User: How does a nanobody grip a surface where acidic and basic side chains lie among nonpolar ones, so that covering a greasy patch risks burying a charge? The target is the N-acyltransferase YncA from the PVC group.

Target sequence: MLTVSPAVPDDLPALLDLTRLCIVRMREQGIDQWDDIYPDEALFARDVAAGTVHLLRDGEAVIGCVTVDASLDPLWNDMDWSRPDAGASAVHRLMVHPDRQGQGLARRLMSRAEAIARERGSHSVRLDAFLANPASLRLYESLGYRRTGVARMRKGEFVCFEKLM

Starting nanobody: EVQLVESGGGVVQPGRSLRLSCAASGFTFSEFSMHWVRQAPGKGLEWIGNISRKGRTSYNPSLKSLVTISRDDSTNTLYLQMNSLRAEDTAIYYCARILSHGLRPFDREKNSWGKGTLVTVSS

Predicted complex (target, then binder):
């Protein structure tokens, strides 16, 4: 029943709706991480076209996503990375449908993302997580990610993480 | 009030070098990554690169061999060294403090930009 597969352009409406629902739930929890500026439709459309967005599906329903690529945020360049930029993969915008959270699905998406990084020959995976979102920080630490520093961004401070493959 | 003032632009012959400066005020310069962005006539904005608080640089891959970004925190000044200039490097060059995820230099409402300095590469 549950599958993970690349998003295609026809999936974009479902991906945007998933994102909207996640933003609403985060705001109900007092977490002001995402808004209409980021992540926006143009960003998702670009990443879907590049084939880097992977959807978690329950039958036809899109219930989660993760983006895996080689796009390293330039605001990360002060972090204590243990490997060079070349050969690192990045994970972006991991999310799970609010009604399906707490069921290990984020871990399942991250397992798939790490497998994709390994298949590409990446030596490491990098990501950031909003400091004011403690659930995401706990998730990445539980998956063996090491904190590499803090980047100051528009919405506040983001903890950067690295996991060696 | 954040102010970023670029200088050093002008007309330069192809093959020559040019160094741009950006004077920053209204914030603690040493605590932020600083960026250069350019816009050629009739074109969109193109990110050149940045330099972090610790002096580490990242560059647009298409420009990496042509540019060097540096900073002097004692004078609150950002620099862009451009070498082997070509006609296609003609552009308005902007200094910016960019805080947006995924390198969104075009998010004008949440970032700070200078007014730019024109560089014209012409024989």
């Amino acid at each position: 029943m549950l599958t993970v597969s690349p998003a295609v352009p026809d999936d974009l409406p479902a991906l945007l709706d998933l994102t909207r629902l996640c933003i609403v739930r985060m705001r109900e929890q007092g977490i002001d991480q995402w808004d209409d500026i980021y992540p926006d439709e143009a960003l998702f459309a670009r990443d879907v076209a590049a084939g880097t967005v992977h959807l978690l599906r329950d039958g036809e329903a899109v219930i989660g996503c993760v983006t895996v690529d080689a796009s390293l945020d330039p605001l990360w360049n002060d972090m204590d990375w243990s490997r060079p930029d070349a050969g690192a993969s990045a994970v972006h915008r991991l999310m799970v449908h609010p009604d399906r959270q707490g069921q290990g699905l984020a871990r399942r998406l991250m397992s798939r993302a790490e497998a994709i990084a390994r298949e590409r020959g990446s030596h490491s995976v990098r990501l950031d997580a909003f400091l004011a979102n403690p659930a995401s920080l706990r998730l990445y630490e539980s998956l063996g990610y090491r904190r590499t520093g803090v980047a100051r961004m528009r919405k506040g401070e983001f903890v950067c993480f690295e996991k060696l493959m | 009030e954040v102010q970023l003032v670029e200088s050093g632009g002008g007309v330069v012959q192809p093959g020559r070098s040019l160094r741009l400066s950006c004077a920053a005020s209204g914030f603690t310069f040493s605590e932020f990554s600083m960026h250069w962005v350019r816009q050629a006539p009739g074109k969109g904005l193109e990110w050149i690169g940045n330099i972090s608080r610790k002096g580490r640089t990242s560059y647009n891959p298409s420009l990496k061999s042509l540019v060097t970004i540096s900073r002097d925190d004692s004078t609150n000044t950002l620099y862009l060294q451009m070498n082997s200039l070509r006609a296609e490097d003609t552009a308005i060059y902007y200094c910016a403090r960019i805080l947006s995820h995924g390198l969104r230099p075009f998010d004008r409402e949440k970032n700070s930009w200078g007014k730019g300095t024109l560089v014209t590469v012409s024989s």

Model: Charges that lose their water generally need new partners, while nonpolar groups need a close fit. The structures and binding outcomes here are all computed predictions, not measurements. Numbering runs sequentially along each chain and follows no antibody scheme. Each round mutates the working design, the best binder so far.

User: What does K54Q/G55Y do in CDR2?

Model: The variant is predicted to bind far more weakly. Binder K54 rests against target D78 and hydrogen-bonds to it through the backbone, while G55 has no steady contact. The variant cannot be placed reliably, but tyrosine may resist a backbone shape that glycine allows. The start remains the working design.

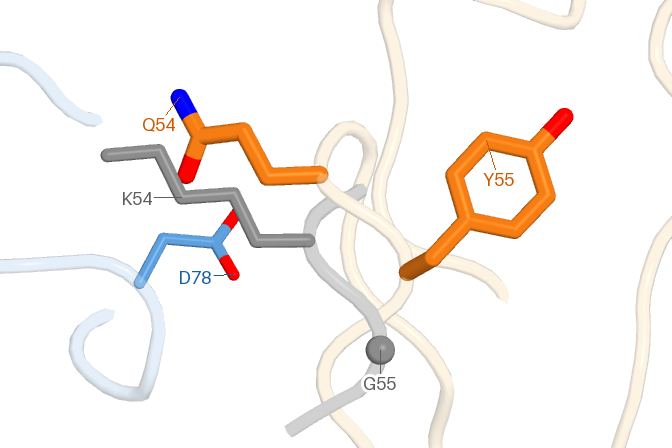
K54Q/G55Y beside target D78, with old side chains gray, new ones orange and target residues blue. Only one of the repeated predictions is pictured each time, with dashes for its possible hydrogen bonds; only those that persist from model to model count as bonds in the text.

User: And N50D/L103V/R104Y?

Model: It comes out far behind in the prediction. In CDR2, N50 hydrogen-bonds to target N77 and the P74 backbone. In CDR3, L103 and R104 lie against target P74 and L43 respectively. Removing R104's charge from near target R46 might seem useful, but no dependable pose emerges to show what goes amiss.

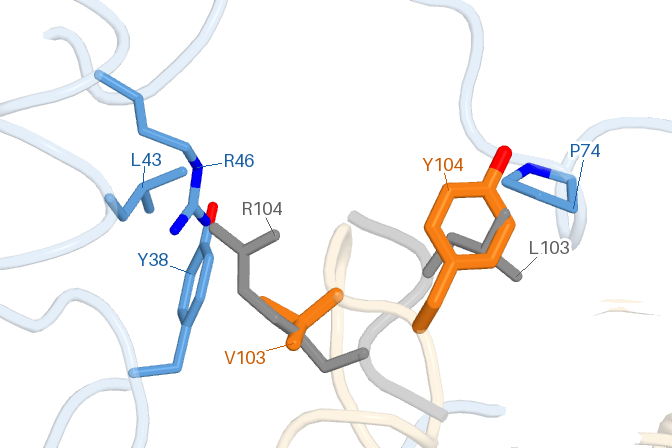
L103V/R104Y with target Y38, L43, R46 and P74.

User: What about S33F/S52H/R56Q?

Model: This is expected to be a much weaker binder. S33 in CDR1 only grazes target L75, while CDR2 residues S52 and R56 hydrogen-bond to target D78 and N77 respectively. The new arrangement is uncertain, though rings may not fit where small serines sit.

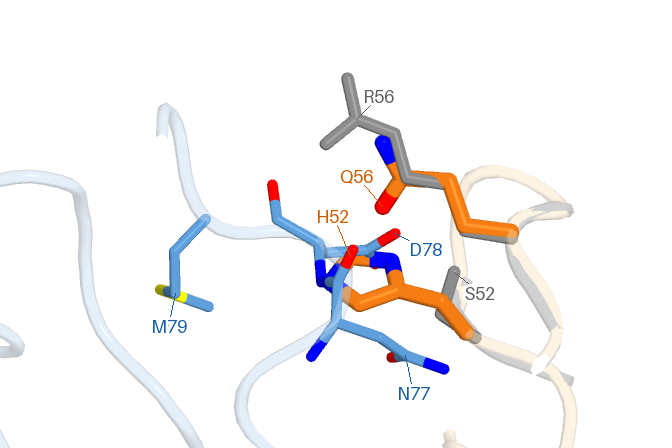
S52H/R56Q, overlaid on the earlier design's pose, with target N77, D78 and M79.

User: How does L99F/K110D in CDR3 fare?

Model: It is predicted to bind more weakly. Binder L99 packs against target M153 and R154, pairing backbones with the latter, and binder K110 touches target I37 and R154. An aspartate near arginine sounds attractive, but without a trustworthy pose there is no evidence of a salt bridge.

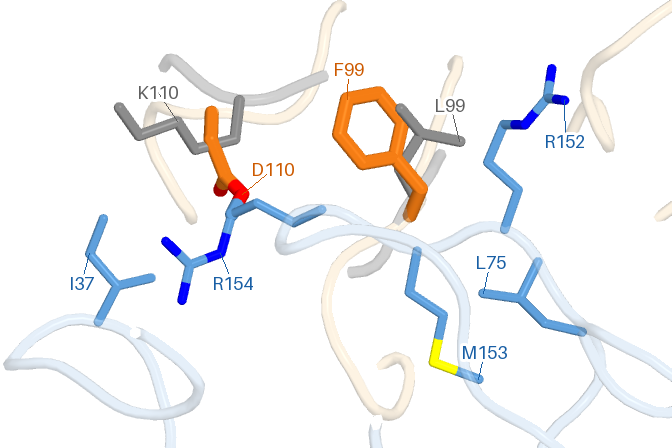
L99F/K110D with target I37, M153 and R154.

User: What happens with N50M/R53V in CDR2?

Model: It comes out ahead in the prediction and becomes the working design. M50 trades asparagine's hydrogen bonds for packing against target P74. V53 loses the salt bridge to target D78 but keeps the backbone hydrogen bond, and binder K54 gains a bond to the D78 backbone. Elsewhere, binder R56 loses its backbone bond to target N77, and binder R104 is no longer near the like charge of target R46. The salt bridge appears dispensable, though neither mutation can be credited alone.

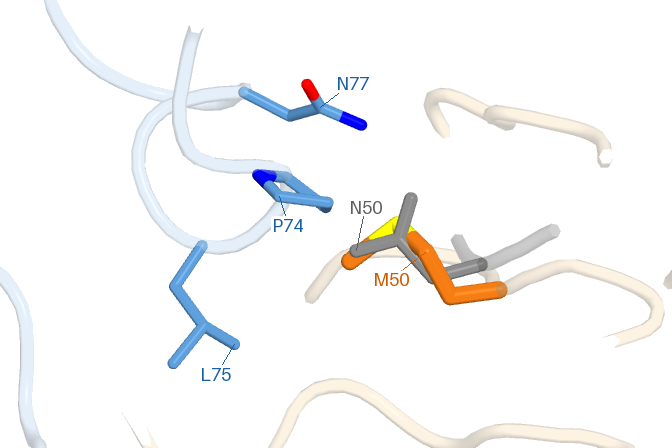
N50M with target P74, L75 and N77.

User: And G102E/D107P in CDR3?

Model: This variant is predicted to bind more tightly, so both mutations carry forward. E102 keeps glycine's backbone hydrogen bond to target D73, and its side chain forms a salt bridge with target R93, hydrogen-bonds to Y38 and lies against H92. P107 has no steady contact but removes an acid from near target D40. Better charge matching at either position could explain the gain, even though binder R104 again approaches target R46.

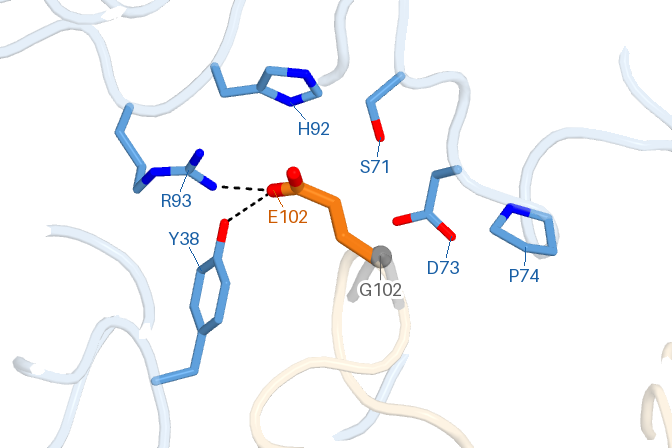
G102E with target Y38, D73, H92 and R93.

User: What does M50F/H101R do?

Model: It is expected to be a far weaker binder. Binder M50 touches target P74, while H101 in CDR3 nestles among target Y38, M153 and F158 and hydrogen-bonds to D128. No reliable placement results. Arginine could in principle pair with that aspartate, but may fit poorly where a compact polar ring sits, and F50 may contribute too.

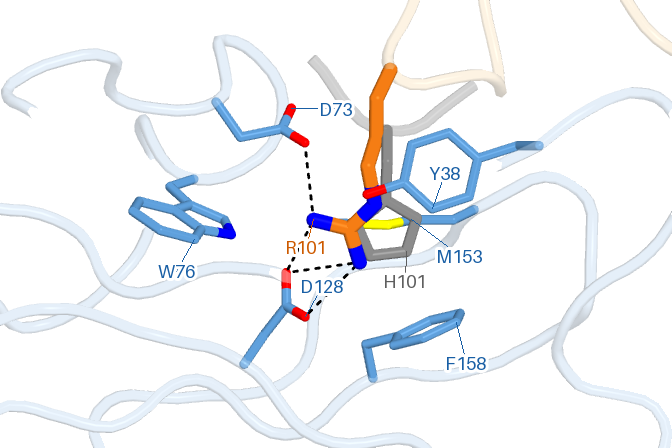
H101R with target Y38, D128, M153 and F158.

User: How about E31S/M50N/L99M?

Model: This is expected to be a stronger binder and becomes the working design. In CDR1, S31 replaces a salt bridge to target R152 with a backbone hydrogen bond. N50 recovers its bonds to target N77 and the P74 backbone. M99 keeps leucine's contacts and also reaches target R152, plausibly because methionine is longer and more flexible. Since asparagine returns in an improved design, the earlier gain need not come from M50.

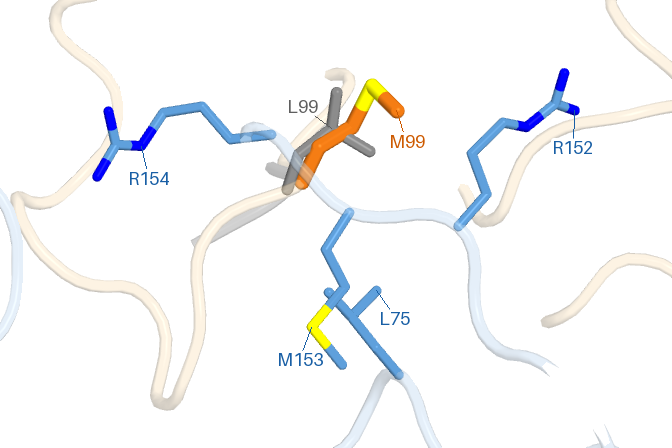
L99M with target R152, M153 and R154.

User: What about M99L/E102W/R104Y?

Model: The prediction puts it far behind. In the working design, E102 now forms salt bridges with target R46 and R93, despite nearby D47, and binder R104 forms one with target D40. W102 packs against target L72 and D73, and Y104 hydrogen-bonds to target D40, but neither is charged. L99 loses packing against target R152 and R154. The aromatic contacts apparently cannot repay these losses.

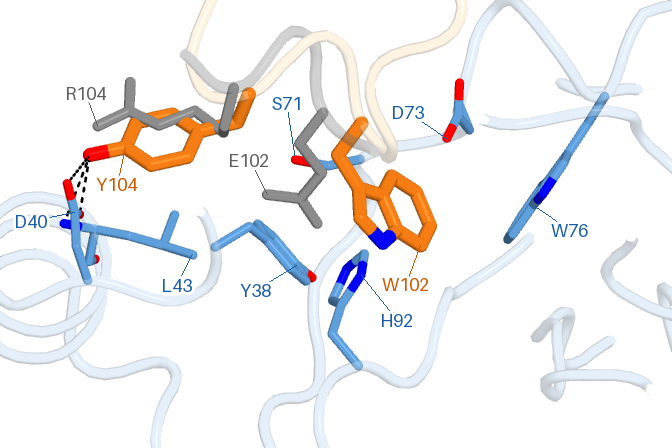
E102W/R104Y with target Y38, D40, L43, D73 and H92.

User: And F32Q/N50E/S52L?

Model: It is predicted to bind much more weakly. F32 in CDR1 leans on target R152, while binder N50 and S52 hydrogen-bond to target N77 and D78. The variant's position is unresolved, but leucine has no hydroxyl, and glutamate cannot replace asparagine as a donor to the target P74 backbone, either of which may matter.

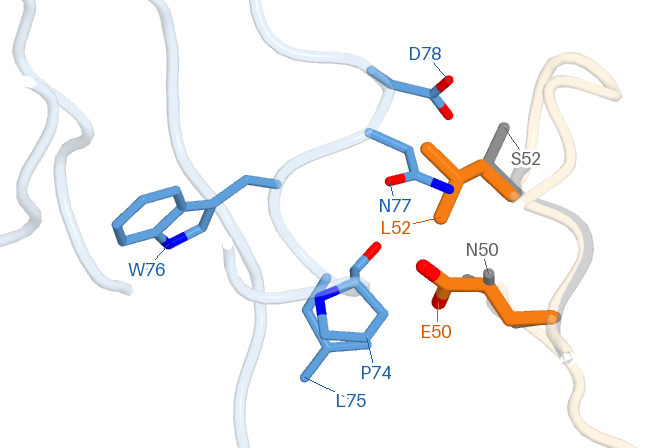
N50E/S52L, overlaid on the earlier design's pose, with target P74, N77 and D78.

User: How does R104Y/P105L in CDR3 fare?

Model: It falls far behind in the prediction. Binder R104 lies along target Y38 and L43 while pairing with D40, and binder P105 touches target I37. There is no convincing model of the new complex, but losing arginine's charge or proline's rigidity could unsettle the loop.

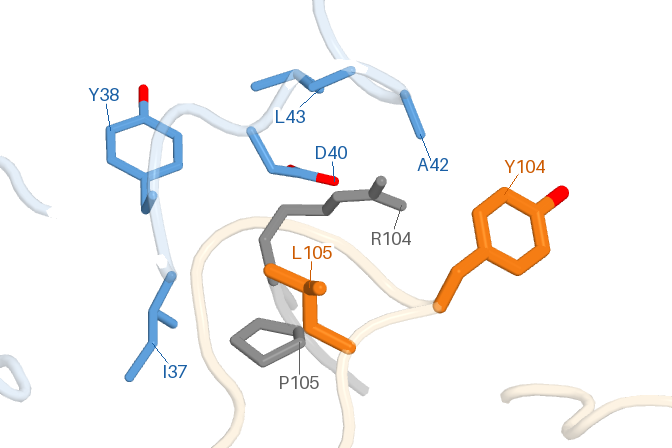
R104Y/P105L, overlaid on the earlier design's pose, with target I37, Y38, D40 and L43.

User: What happens with S100E/R104M?

Model: A much weaker binder is expected. S100 in CDR3 only brushes the target, whereas E100 gains a salt bridge to target R154 and packs against Y38. However, M104 keeps target Y38 while losing D40 and L43. Binder V53 and S58 also lose their hydrogen bonds to target D78 and N77, suggesting that a new charge pair cannot offset wider disruption.

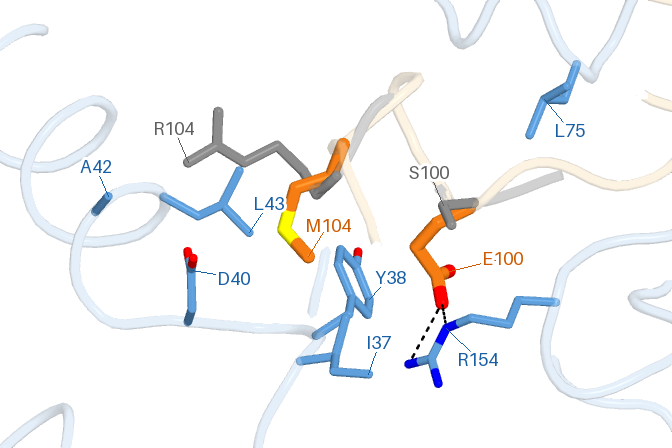
S100E/R104M with target Y38, D40, L43 and R154.

User: And V53F/M99L?

Model: It is predicted to bind far more weakly. F53 only skims target D78, losing valine's backbone hydrogen bond, and L99 no longer reaches target R152. Leucine serves in earlier working designs, which casts suspicion on the bulky F53, but the effects are not separated.

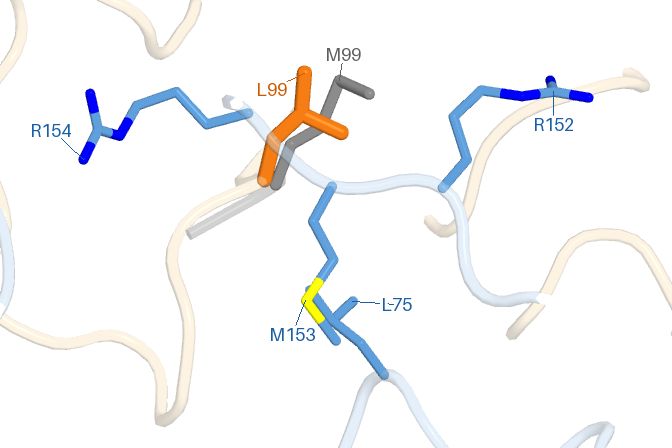
M99L with target R152, M153 and R154.

User: What does F32A/H101Q/E102H do?

Model: This comes out far behind in the prediction. A32 hardly reaches target R152. Q101 retains histidine's packing but loses the hydrogen bond to target D128, and H102 still bonds to target H92 but lacks glutamate's salt bridges. Binder M99 also loses its packing. Filling these spaces seems insufficient without matching their polar groups.

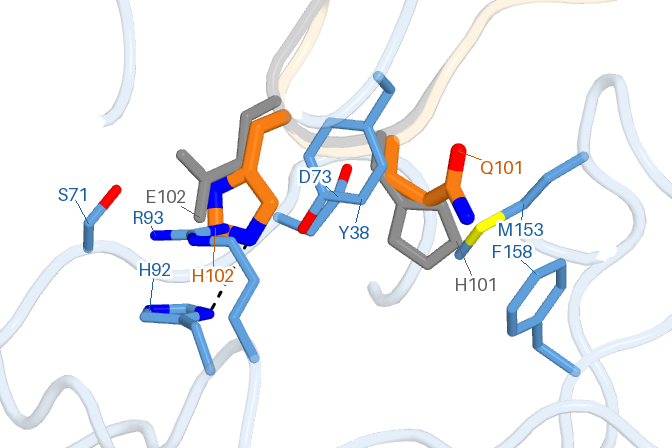
H101Q/E102H with target Y38, H92, R93, M153 and F158.

User: How about M99V/E109G in CDR3?

Model: It is expected to be a weaker binder. V99 keeps the backbone pairing and packing with target R154 but loses R152 and M153, probably because it is too short. Binder position 109 has no steady contact before or after, so the contacts cannot explain any effect it has.

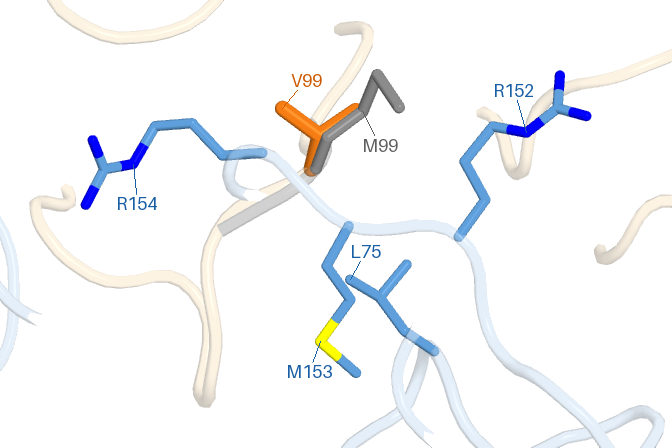
M99V with target R152, M153 and R154.

User: And V53K/E102K?

Model: The variant is predicted to bind much more weakly. Binder V53 meets target D78 through its backbone, and binder E102 pairs with target R46 and R93. No pose is reliable, but K102 would plausibly repel those arginines, whatever K53 might offer the aspartate.

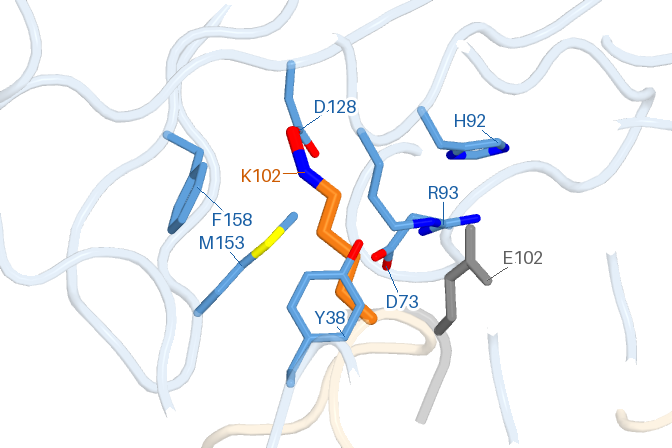
E102K with target Y38, D73, H92 and R93.

User: Which design ranks best overall?

Model: The one carrying E31S/R53V/L99M/G102E/D107P, with N50 as in the start. It is predicted to bind far more tightly than the starting nanobody, and its interface is modelled with confidence.

Its sequence: EVQLVESGGGVVQPGRSLRLSCAASGFTFSSFSMHWVRQAPGKGLEWIGNISVKGRTSYNPSLKSLVTISRDDSTNTLYLQMNSLRAEDTAIYYCARIMSHELRPFPREKNSWGKGTLVTVSS

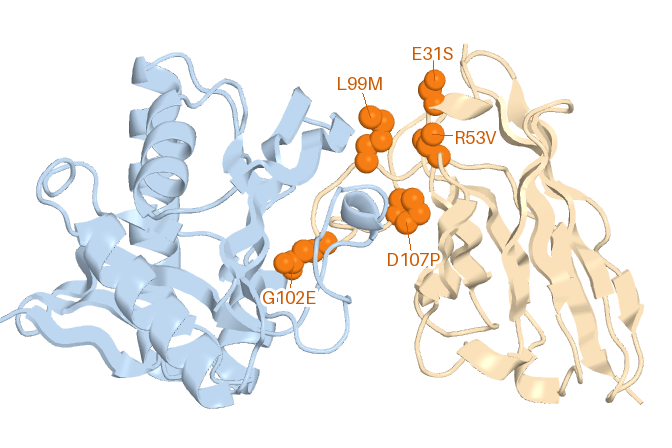
The whole final complex, with the target pale blue, the binder pale orange and side chains that differ from the start as orange spheres.

User: What does this target want from a binder?

Model: Because the mutations come in groups, individual preferences are inferences. In CDR3, the predictions favor a long, flexible M99 along target R152 to R154, and a compact polar ring, H101, that packs among target Y38, M153 and F158 while bonding to D128. They favor an acid at binder position 102 facing target R46 and R93, and arginine at 104 facing target D40.

In CDR2, they favor small hydrogen-bonding residues, N50, S52 and S58, around target N77 and D78, although methionine also serves at 50. Binder R56 and the backbones of V53 and K54 complete that patch. Nonpolar contacts surround these sites: binder F32 on target R152, binder L103 and framework W47 on target P74, and binder P105 on target I37.

The predictions disfavor combinations that crowd CDR2 with rings, shorten position 99, replace F32 or H101, or take the matching charge from position 102 or 104.